Interviewer: The target is a protein-tyrosine-phosphatase from Rhodospirillales.

Target sequence: MKKYAVLFVCTGNICRSPAADGILRHKLQAENLDPFVVTDSVGTHSYHIGEPPTRTGLKLAAKRGYDYSDLRARQLSTADFENFDLILAMDFGHLEIIQGKCPEKYQNKIGMFLYYSPLDDKEVKDPYYGGPQDYENMLDVIETGVSNLVDHLKTQINDH

Starting minibinder: DLDRIEARIREIARADPLDPEVRRAARAFVRDELPVLERIVERGGSLDARLALYVVRHMGRQLR

The two are predicted to dock like this:
């Protein structure tokens, strides 16, 4: 039986989207949902293909108990629109890019990552040119978004 | 021109984003090339031109 597949999208796939991917993976395992849901992440751009997530992000996430050091950046491909059930943009720029690349028939798969959150700001700010506090803020926001996303995913796998 | 700009984006992306010299060079790059990219896209630029424009605008916002 095919798992419900979630894809996170940011620019380079080294800061925001790999953190969302890794934190969701951790939460799925903790709730025994990993048999039913698979997660992955990509970038809209090719500038970091093959690179691990940023060292600062990995270090601070590890202090919170998350390890996604196995992830490597890859670029969004046309196959991703077919292969994933839910494709989540980290900011509105990513959303616009994804919508522009997506075939008509898969447009309903696309949304904002933070749509499911109670936060007023629906974007995850990019910490790339920032310092450790910017990464801590990113992780706080992503944890909130993932918690609400897990609740949504539970309804999706129950209806499967 | 797009090829030149994209090559420069890749160079900046490989450099240490916390290095003051990299940040200065990136700011200068944004100042000089953002208007060029805006003109390319305004005149019916490709998807690649629109992607480059997003990145350069994003650099400018972050490095302000």
């Amino acid at each position: 039986m095919k798992k419900y597949a979630v894809l996170f999208v940011c620019t380079g796939n080294i800061c925001r989207s790999p953190a969302a991917d890794g934190i969701l993976r951790h939460k799925l395992q903790a709730e025994n949902l990993d048999p039913f849901v698979v997660t992955d992440s990509v970038g809209t751009h090719s500038y970091h293909i093959g690179e691990p997530p940023t060292r600062t992000g990995l270090k601070l996430a590890a202090k919170r108990g998350y390890d996604y050091s196995d992830l490597r950046a890859r670029q969004l491909s046309t196959a991703d629109f077919e292969n994933f059930d839910l494709i989540l943009a980290m900011d509105f720029g990513h959303l616009e890019i994804i919508q522009g690349k997506c075939p008509e028939k898969y447009q309903n798969k696309i949304g904002m990552f933070l749509y499911y959150s109670p936060l007023d700001d629906k974007e995850v700010k990019d910490p790339y040119y920032g310092g450790p506090q910017d990464y801590e803020n990113m992780l706080d926001v992503i944890e909130t978004g993932v918690s609400n996303l897990v609740d949504h995913l539970k309804t999706q796998i129950n209806d499967h | 021109d797009l090829d030149r700009i994209e090559a420069r984006i890749r160079e900046i992306a490989r450099a240490d984003p916390l290095d003051p010299e990299v940040r200065r060079a990136a700011r200068a790059f944004v100042r000089d090339e953002l208007p060029v990219l805006e003109r390319i896209v305004e005149r019916g630029g490709s998807l690649d031109a629109r992607l480059a424009l997003y990145v350069v605008r994003h650099m400018g916002r972050q490095l302000r």

All structures and binding outcomes discussed here come from computation, not measurement.

What happens with R23F, in the binder's second helix?

Designer: The variant is a poorer predicted binder than the start. R23 donates a hydrogen bond to the backbone of target Y129, which a phenylalanine side chain cannot do. That loss may be the cause, but the variant has no reliably modelled pose to confirm it.

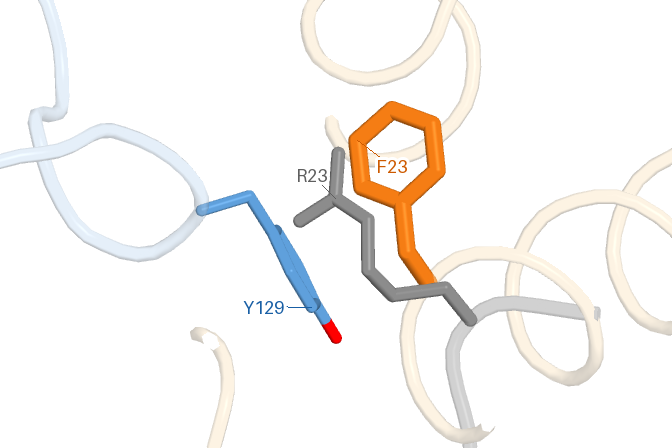
R23F is shown beside target Y129, with the old side chain gray, the new one orange and the target's residues blue. The close-ups each come from a single predicted structure, whose polar contacts are dashed; some don't hold up in repeat predictions, and the text doesn't count them.

Interviewer: And L63M, near the end of the third helix?

Designer: It ranks lower, so the start remains the running best. L63 rests against target Y129. Methionine is also hydrophobic, though more flexible, and this complex is too uncertain to say where it settles.

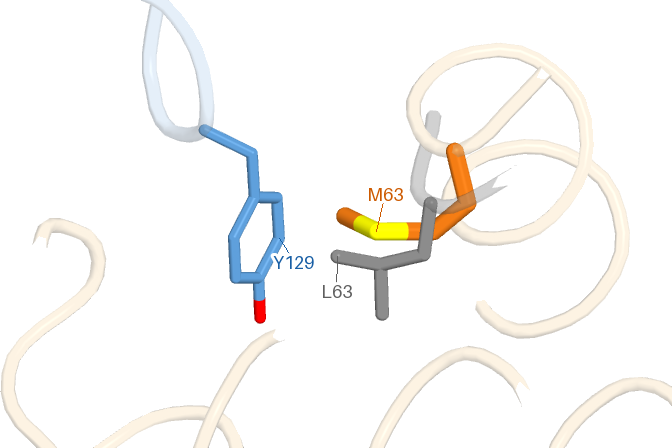
L63M is shown with target Y129.

Interviewer: What does L47W do at the other end of that helix?

Designer: The modelled interaction gets stronger, and this becomes the running best. Binder L47 touches only target K101, whereas tryptophan spreads across I97, G100 and K101 on a target helix. Its broad ring probably buries more surface there. Elsewhere, binder R23 now also lies against target Y129.

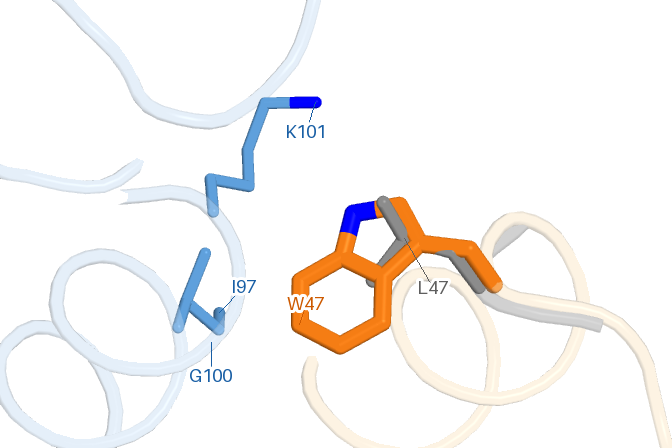
Binder mutation L47W is shown with target I97, G100 and K101.

Interviewer: With W47 kept, how does Y54H in the third helix fare?

Designer: Predicted affinity is about the same, and the mutation is not kept. Y54 contacts target T11, H45, G93, H94 and I97, and hydrogen-bonds to D91 and H94. Histidine retains only the packing with H45, G93 and I97. This suggests that a ring in that spot matters more than tyrosine's hydrogen bonds.

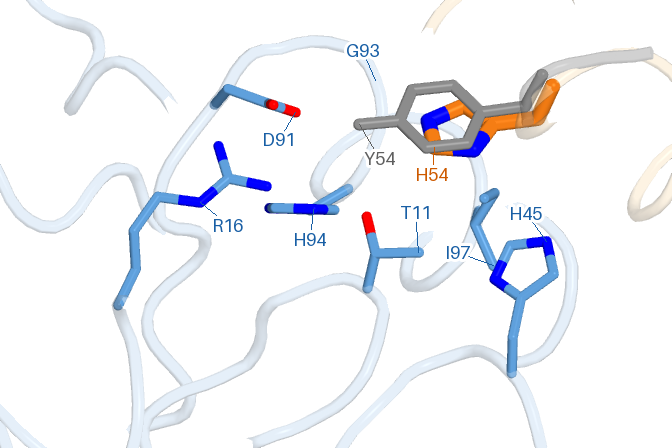
Y54H is shown among target T11, H45, D91, G93, H94 and I97.

Interviewer: What if Y54H comes with L51H, one helical turn away?

Designer: That pair ranks far lower. Binder L51 normally sits against target H45 and I97, with a backbone hydrogen bond to H45, and the variant yields no trustworthy pose. Since Y54H alone changes little, the likely problem is a polar ring at 51, by itself or in combination with the second histidine.

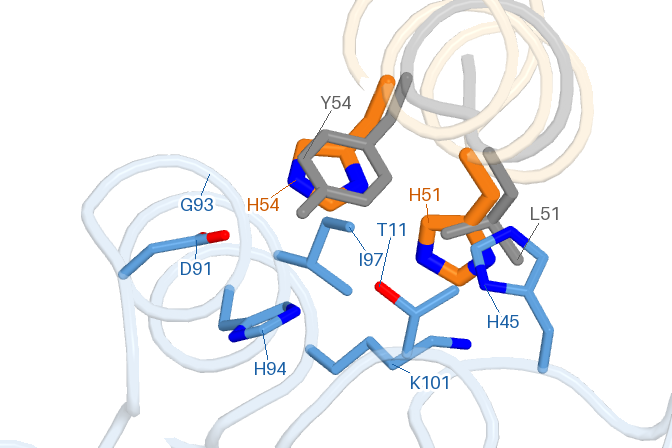
L51H and Y54H are shown with target residues including H45, H94 and I97.

Interviewer: How about I9M in the first helix, together with L18Y in the following loop?

Designer: This variant is expected to be a weaker binder. M9 meets target Y47, as isoleucine does. Binder residue 18 stays peripheral, with leucine grazing target Y129 and G130, and tyrosine grazing T56, G130 and Y135. These contacts don't explain the drop, and neither mutation can be singled out.

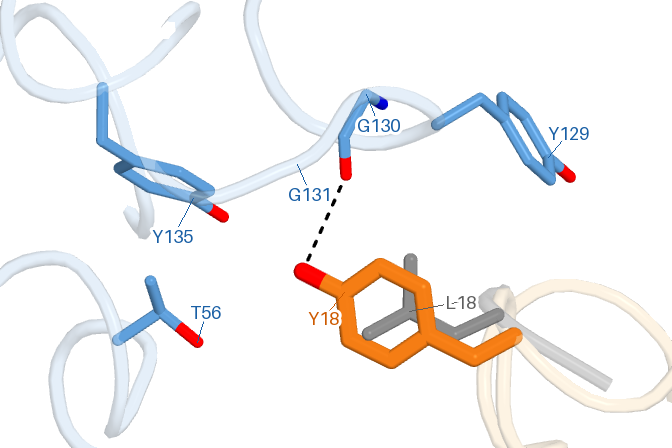
L18Y is shown near target T56, Y129, G130 and Y135.

Interviewer: What does L63M do now that the binder carries W47?

Designer: Predicted affinity is again lower. This time methionine can be placed, and it touches target Y129 just as leucine does. Leucine's shape may fit the ring better, or the more flexible methionine may cost more to hold still.

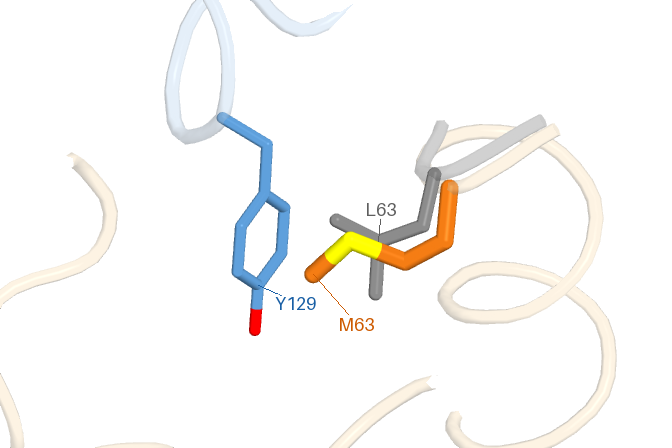
L63M is drawn next to target Y129.

Interviewer: And L51V?

Designer: The modelled interaction gets weaker. Valine still reaches target H45 and I97, but the backbone hydrogen bond to H45 disappears. Binder Y54 gains packing with target D91, while binder R23, W47 and V55 lose packing with target Y129, G100 and H45, respectively. The shorter, beta-branched side chain may change how the binder seats itself.

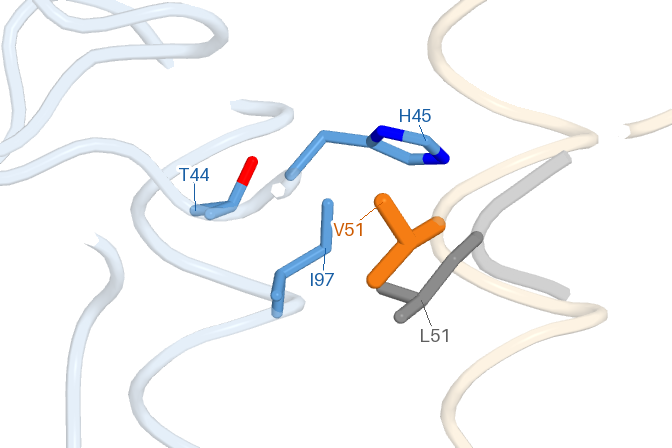
L51V is shown with target T44, H45 and I97.

Interviewer: What comes of combining R23K and Y54F?

Designer: The result is a better predicted binder, and both mutations join W47 in the running best. Lysine preserves arginine's packing with target Y129 and the hydrogen bond to its backbone. Phenylalanine stays against target H45, G93, H94 and I97, giving up the T11 contact and the hydrogen bonds to D91 and H94. Perhaps those bonds do not repay the cost of stripping water from the hydroxyl, but the gain cannot be assigned to either mutation alone.

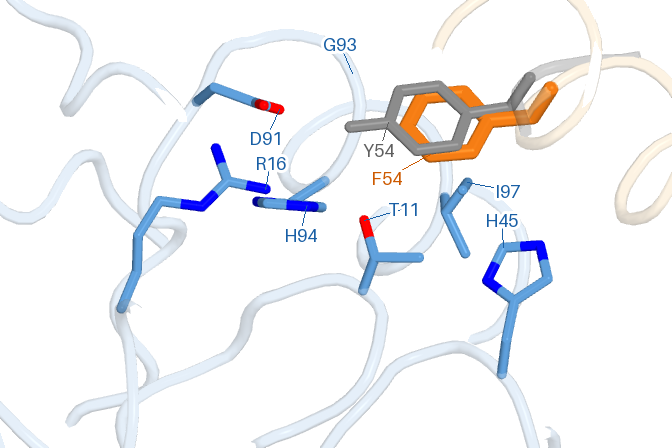
Y54F is shown among target T11, H45, D91, G93, H94 and I97.

Interviewer: How does L63I compare with that design?

Designer: It ranks lower. Isoleucine also contacts target Y129, so no lost partner accounts for it. With methionine falling short too, I infer that this position depends on leucine's particular shape as well as its hydrophobicity.

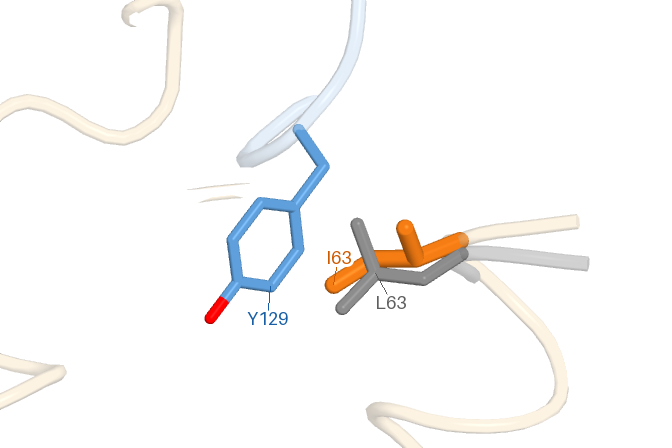
L63I is shown beside target Y129.

Interviewer: What about L18N in the loop?

Designer: Predicted affinity is essentially unchanged, and L18 stays. Leucine only brushes target Y128, Y129 and G130, and asparagine brushes the latter two. A side chain so little buried can plausibly turn polar at little cost.

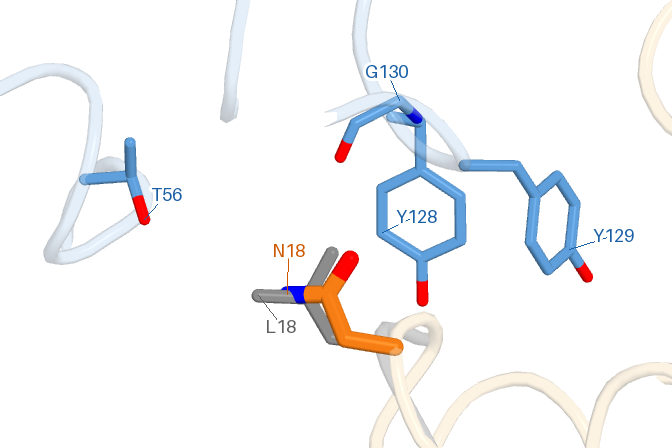
L18N is shown near target T56, Y128, Y129 and G130.

Interviewer: Suppose K23I is paired with Q62V, in the third helix?

Designer: The modelled interaction gets much weaker. I23 loses the hydrogen bond to the backbone of target Y129 and hardly reaches that residue. V62 still touches Y129, but lacks glutamine's packing with target D126 and the hydrogen bond to its backbone. Removing both polar links to this target loop probably explains the fall, though their shares are unknown.

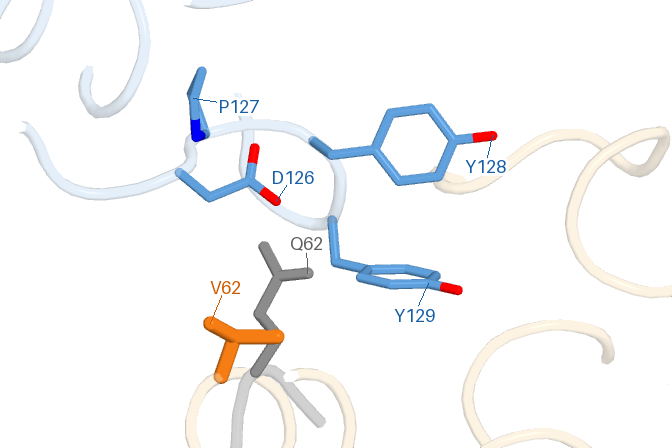
Q62V is shown with target D126, P127, Y128 and Y129.

Interviewer: What is the effect of F54M?

Designer: It gives a poorer predicted binder. Methionine keeps target G93 and I97 but loses H45 and H94. A flat aromatic ring seems to suit those histidines better than a flexible chain does.

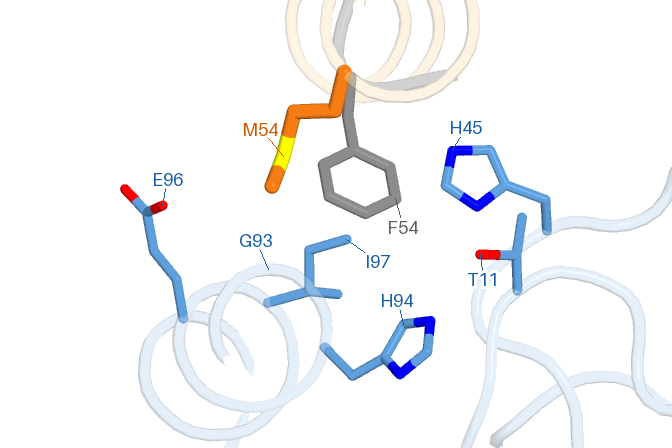
F54M is shown with target residues including H45, G93, H94 and I97.

Interviewer: And L18K with A26E, in the second helix?

Designer: Predicted affinity is far lower. In the running best, both positions merely skim the target loop around Y129. New charges there might disturb that loop's surroundings or the binder's own fold, but no dependable pose emerges, so the cause stays open.

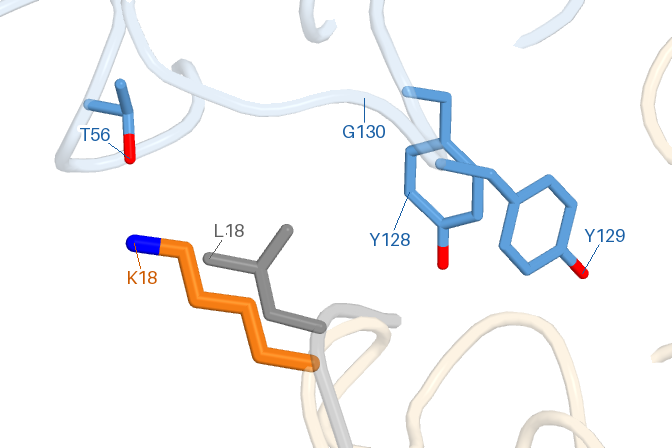
L18K is shown near target T56, Y128, Y129 and G130, with the variant laid onto the earlier design's pose.

Interviewer: How does F54Q do?

Designer: It is expected to be a weaker binder. Glutamine touches target H45, G93 and I97 but loses H94. Histidine has those same partners and ranks level with tyrosine, so the missing ring may matter more than the missing contact.

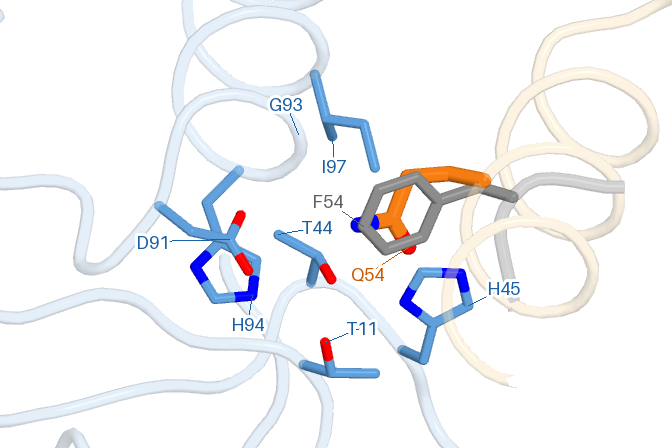
F54Q is shown with target residues including H45, G93, H94 and I97.

Interviewer: What happens with L51Q?

Designer: It ranks far lower. The backbone hydrogen bond to target H45 survives, but leucine's packing against H45 and I97 is gone, and binder F54 loses target H94. Alongside the valine and histidine variants, this suggests that position 51 needs a nonpolar side chain with leucine's reach.

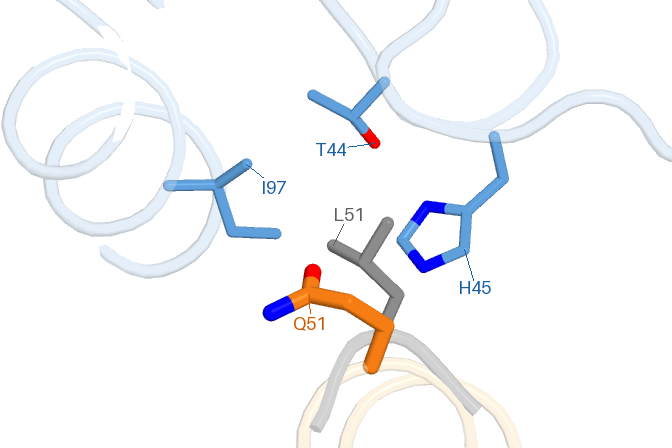
L51Q is shown with target T44, H45 and I97.

Interviewer: And I9A, in the first helix?

Designer: The modelled interaction gets weaker. Isoleucine lies against target Y47, which alanine scarcely reaches. Binder A13 picks up a contact with that tyrosine, apparently too little to replace the larger side chain.

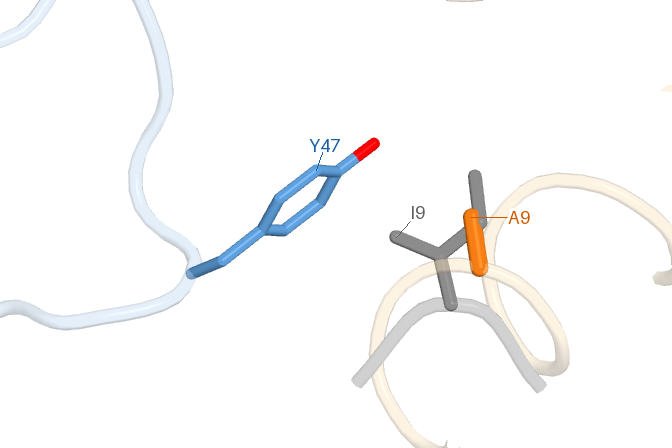
I9A is shown beside target Y47.

Interviewer: What does V55Y do in the third helix?

Designer: It makes a far better predicted binder and becomes the running best. Valine touches only target Y47, while tyrosine spans T11, H45 and Y47. Binder E6 also gains a hydrogen bond to target Y47, and binder M59 meets target Y129, although binder Q62 loses its bond to the backbone of target D126. The large ring probably fills space that valine leaves empty.

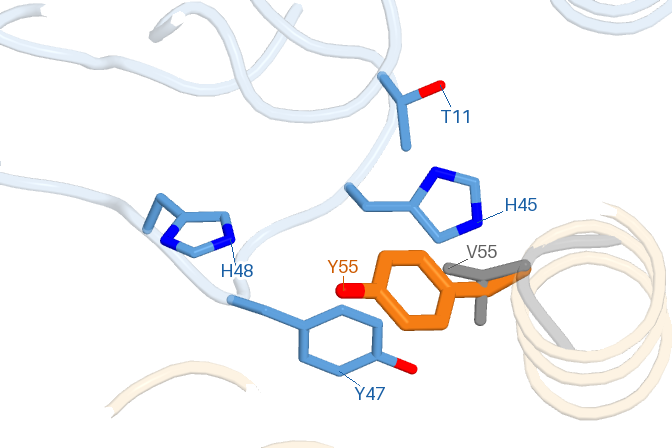
V55Y is shown with target T11, H45, Y47 and H48.

Interviewer: Which design ranks highest overall?

Designer: The one carrying R23K, L47W, Y54F and V55Y. Its predicted affinity is far higher than the start's, and its interface is modelled with confidence.

Its sequence is: DLDRIEARIREIARADPLDPEVKRAARAFVRDELPVLERIVERGGSWDARLALFYVRHMGRQLR

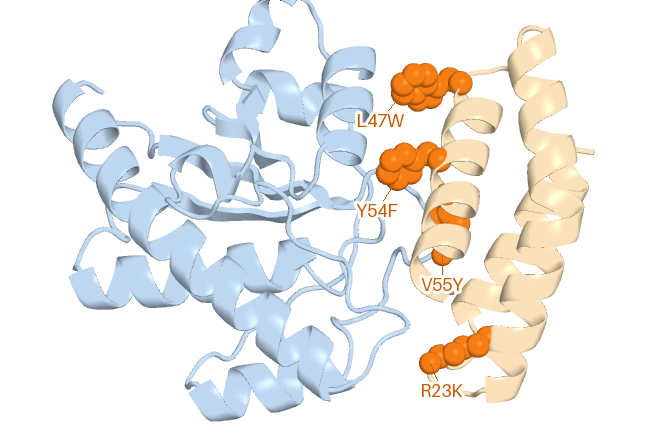
The whole final complex is shown with the target pale blue, the binder pale orange and the side chains that differ from the start as orange spheres.

Interviewer: So what does this target want from a binder?

Designer: The predictions favor large nonpolar and aromatic side chains along the binder's third helix. Tryptophan at 47 covers target I97 and K101, and leucine at 51 fits against target H45 and I97. A ring at 54, phenylalanine in the top design, meets target H45, G93, H94 and I97 without needing a hydroxyl. Tyrosine at 55 bridges target T11, H45 and Y47.

Around that core, they favor isoleucine at binder position 9 against target Y47, leucine at 63 against target Y129, and a long hydrogen-bond donor at 23, lysine or arginine, for the Y129 backbone. Binder H58 and Q62 contact target D126, though neither is varied alone.

They argue against polar or shorter residues at 51, flexible chains in place of the ring at 54, alanine at 9, hydrophobic replacements at 23, and methionine or isoleucine at 63. Binder position 18 tolerates asparagine, but lysine there combined with glutamate at 26 is strongly disfavored.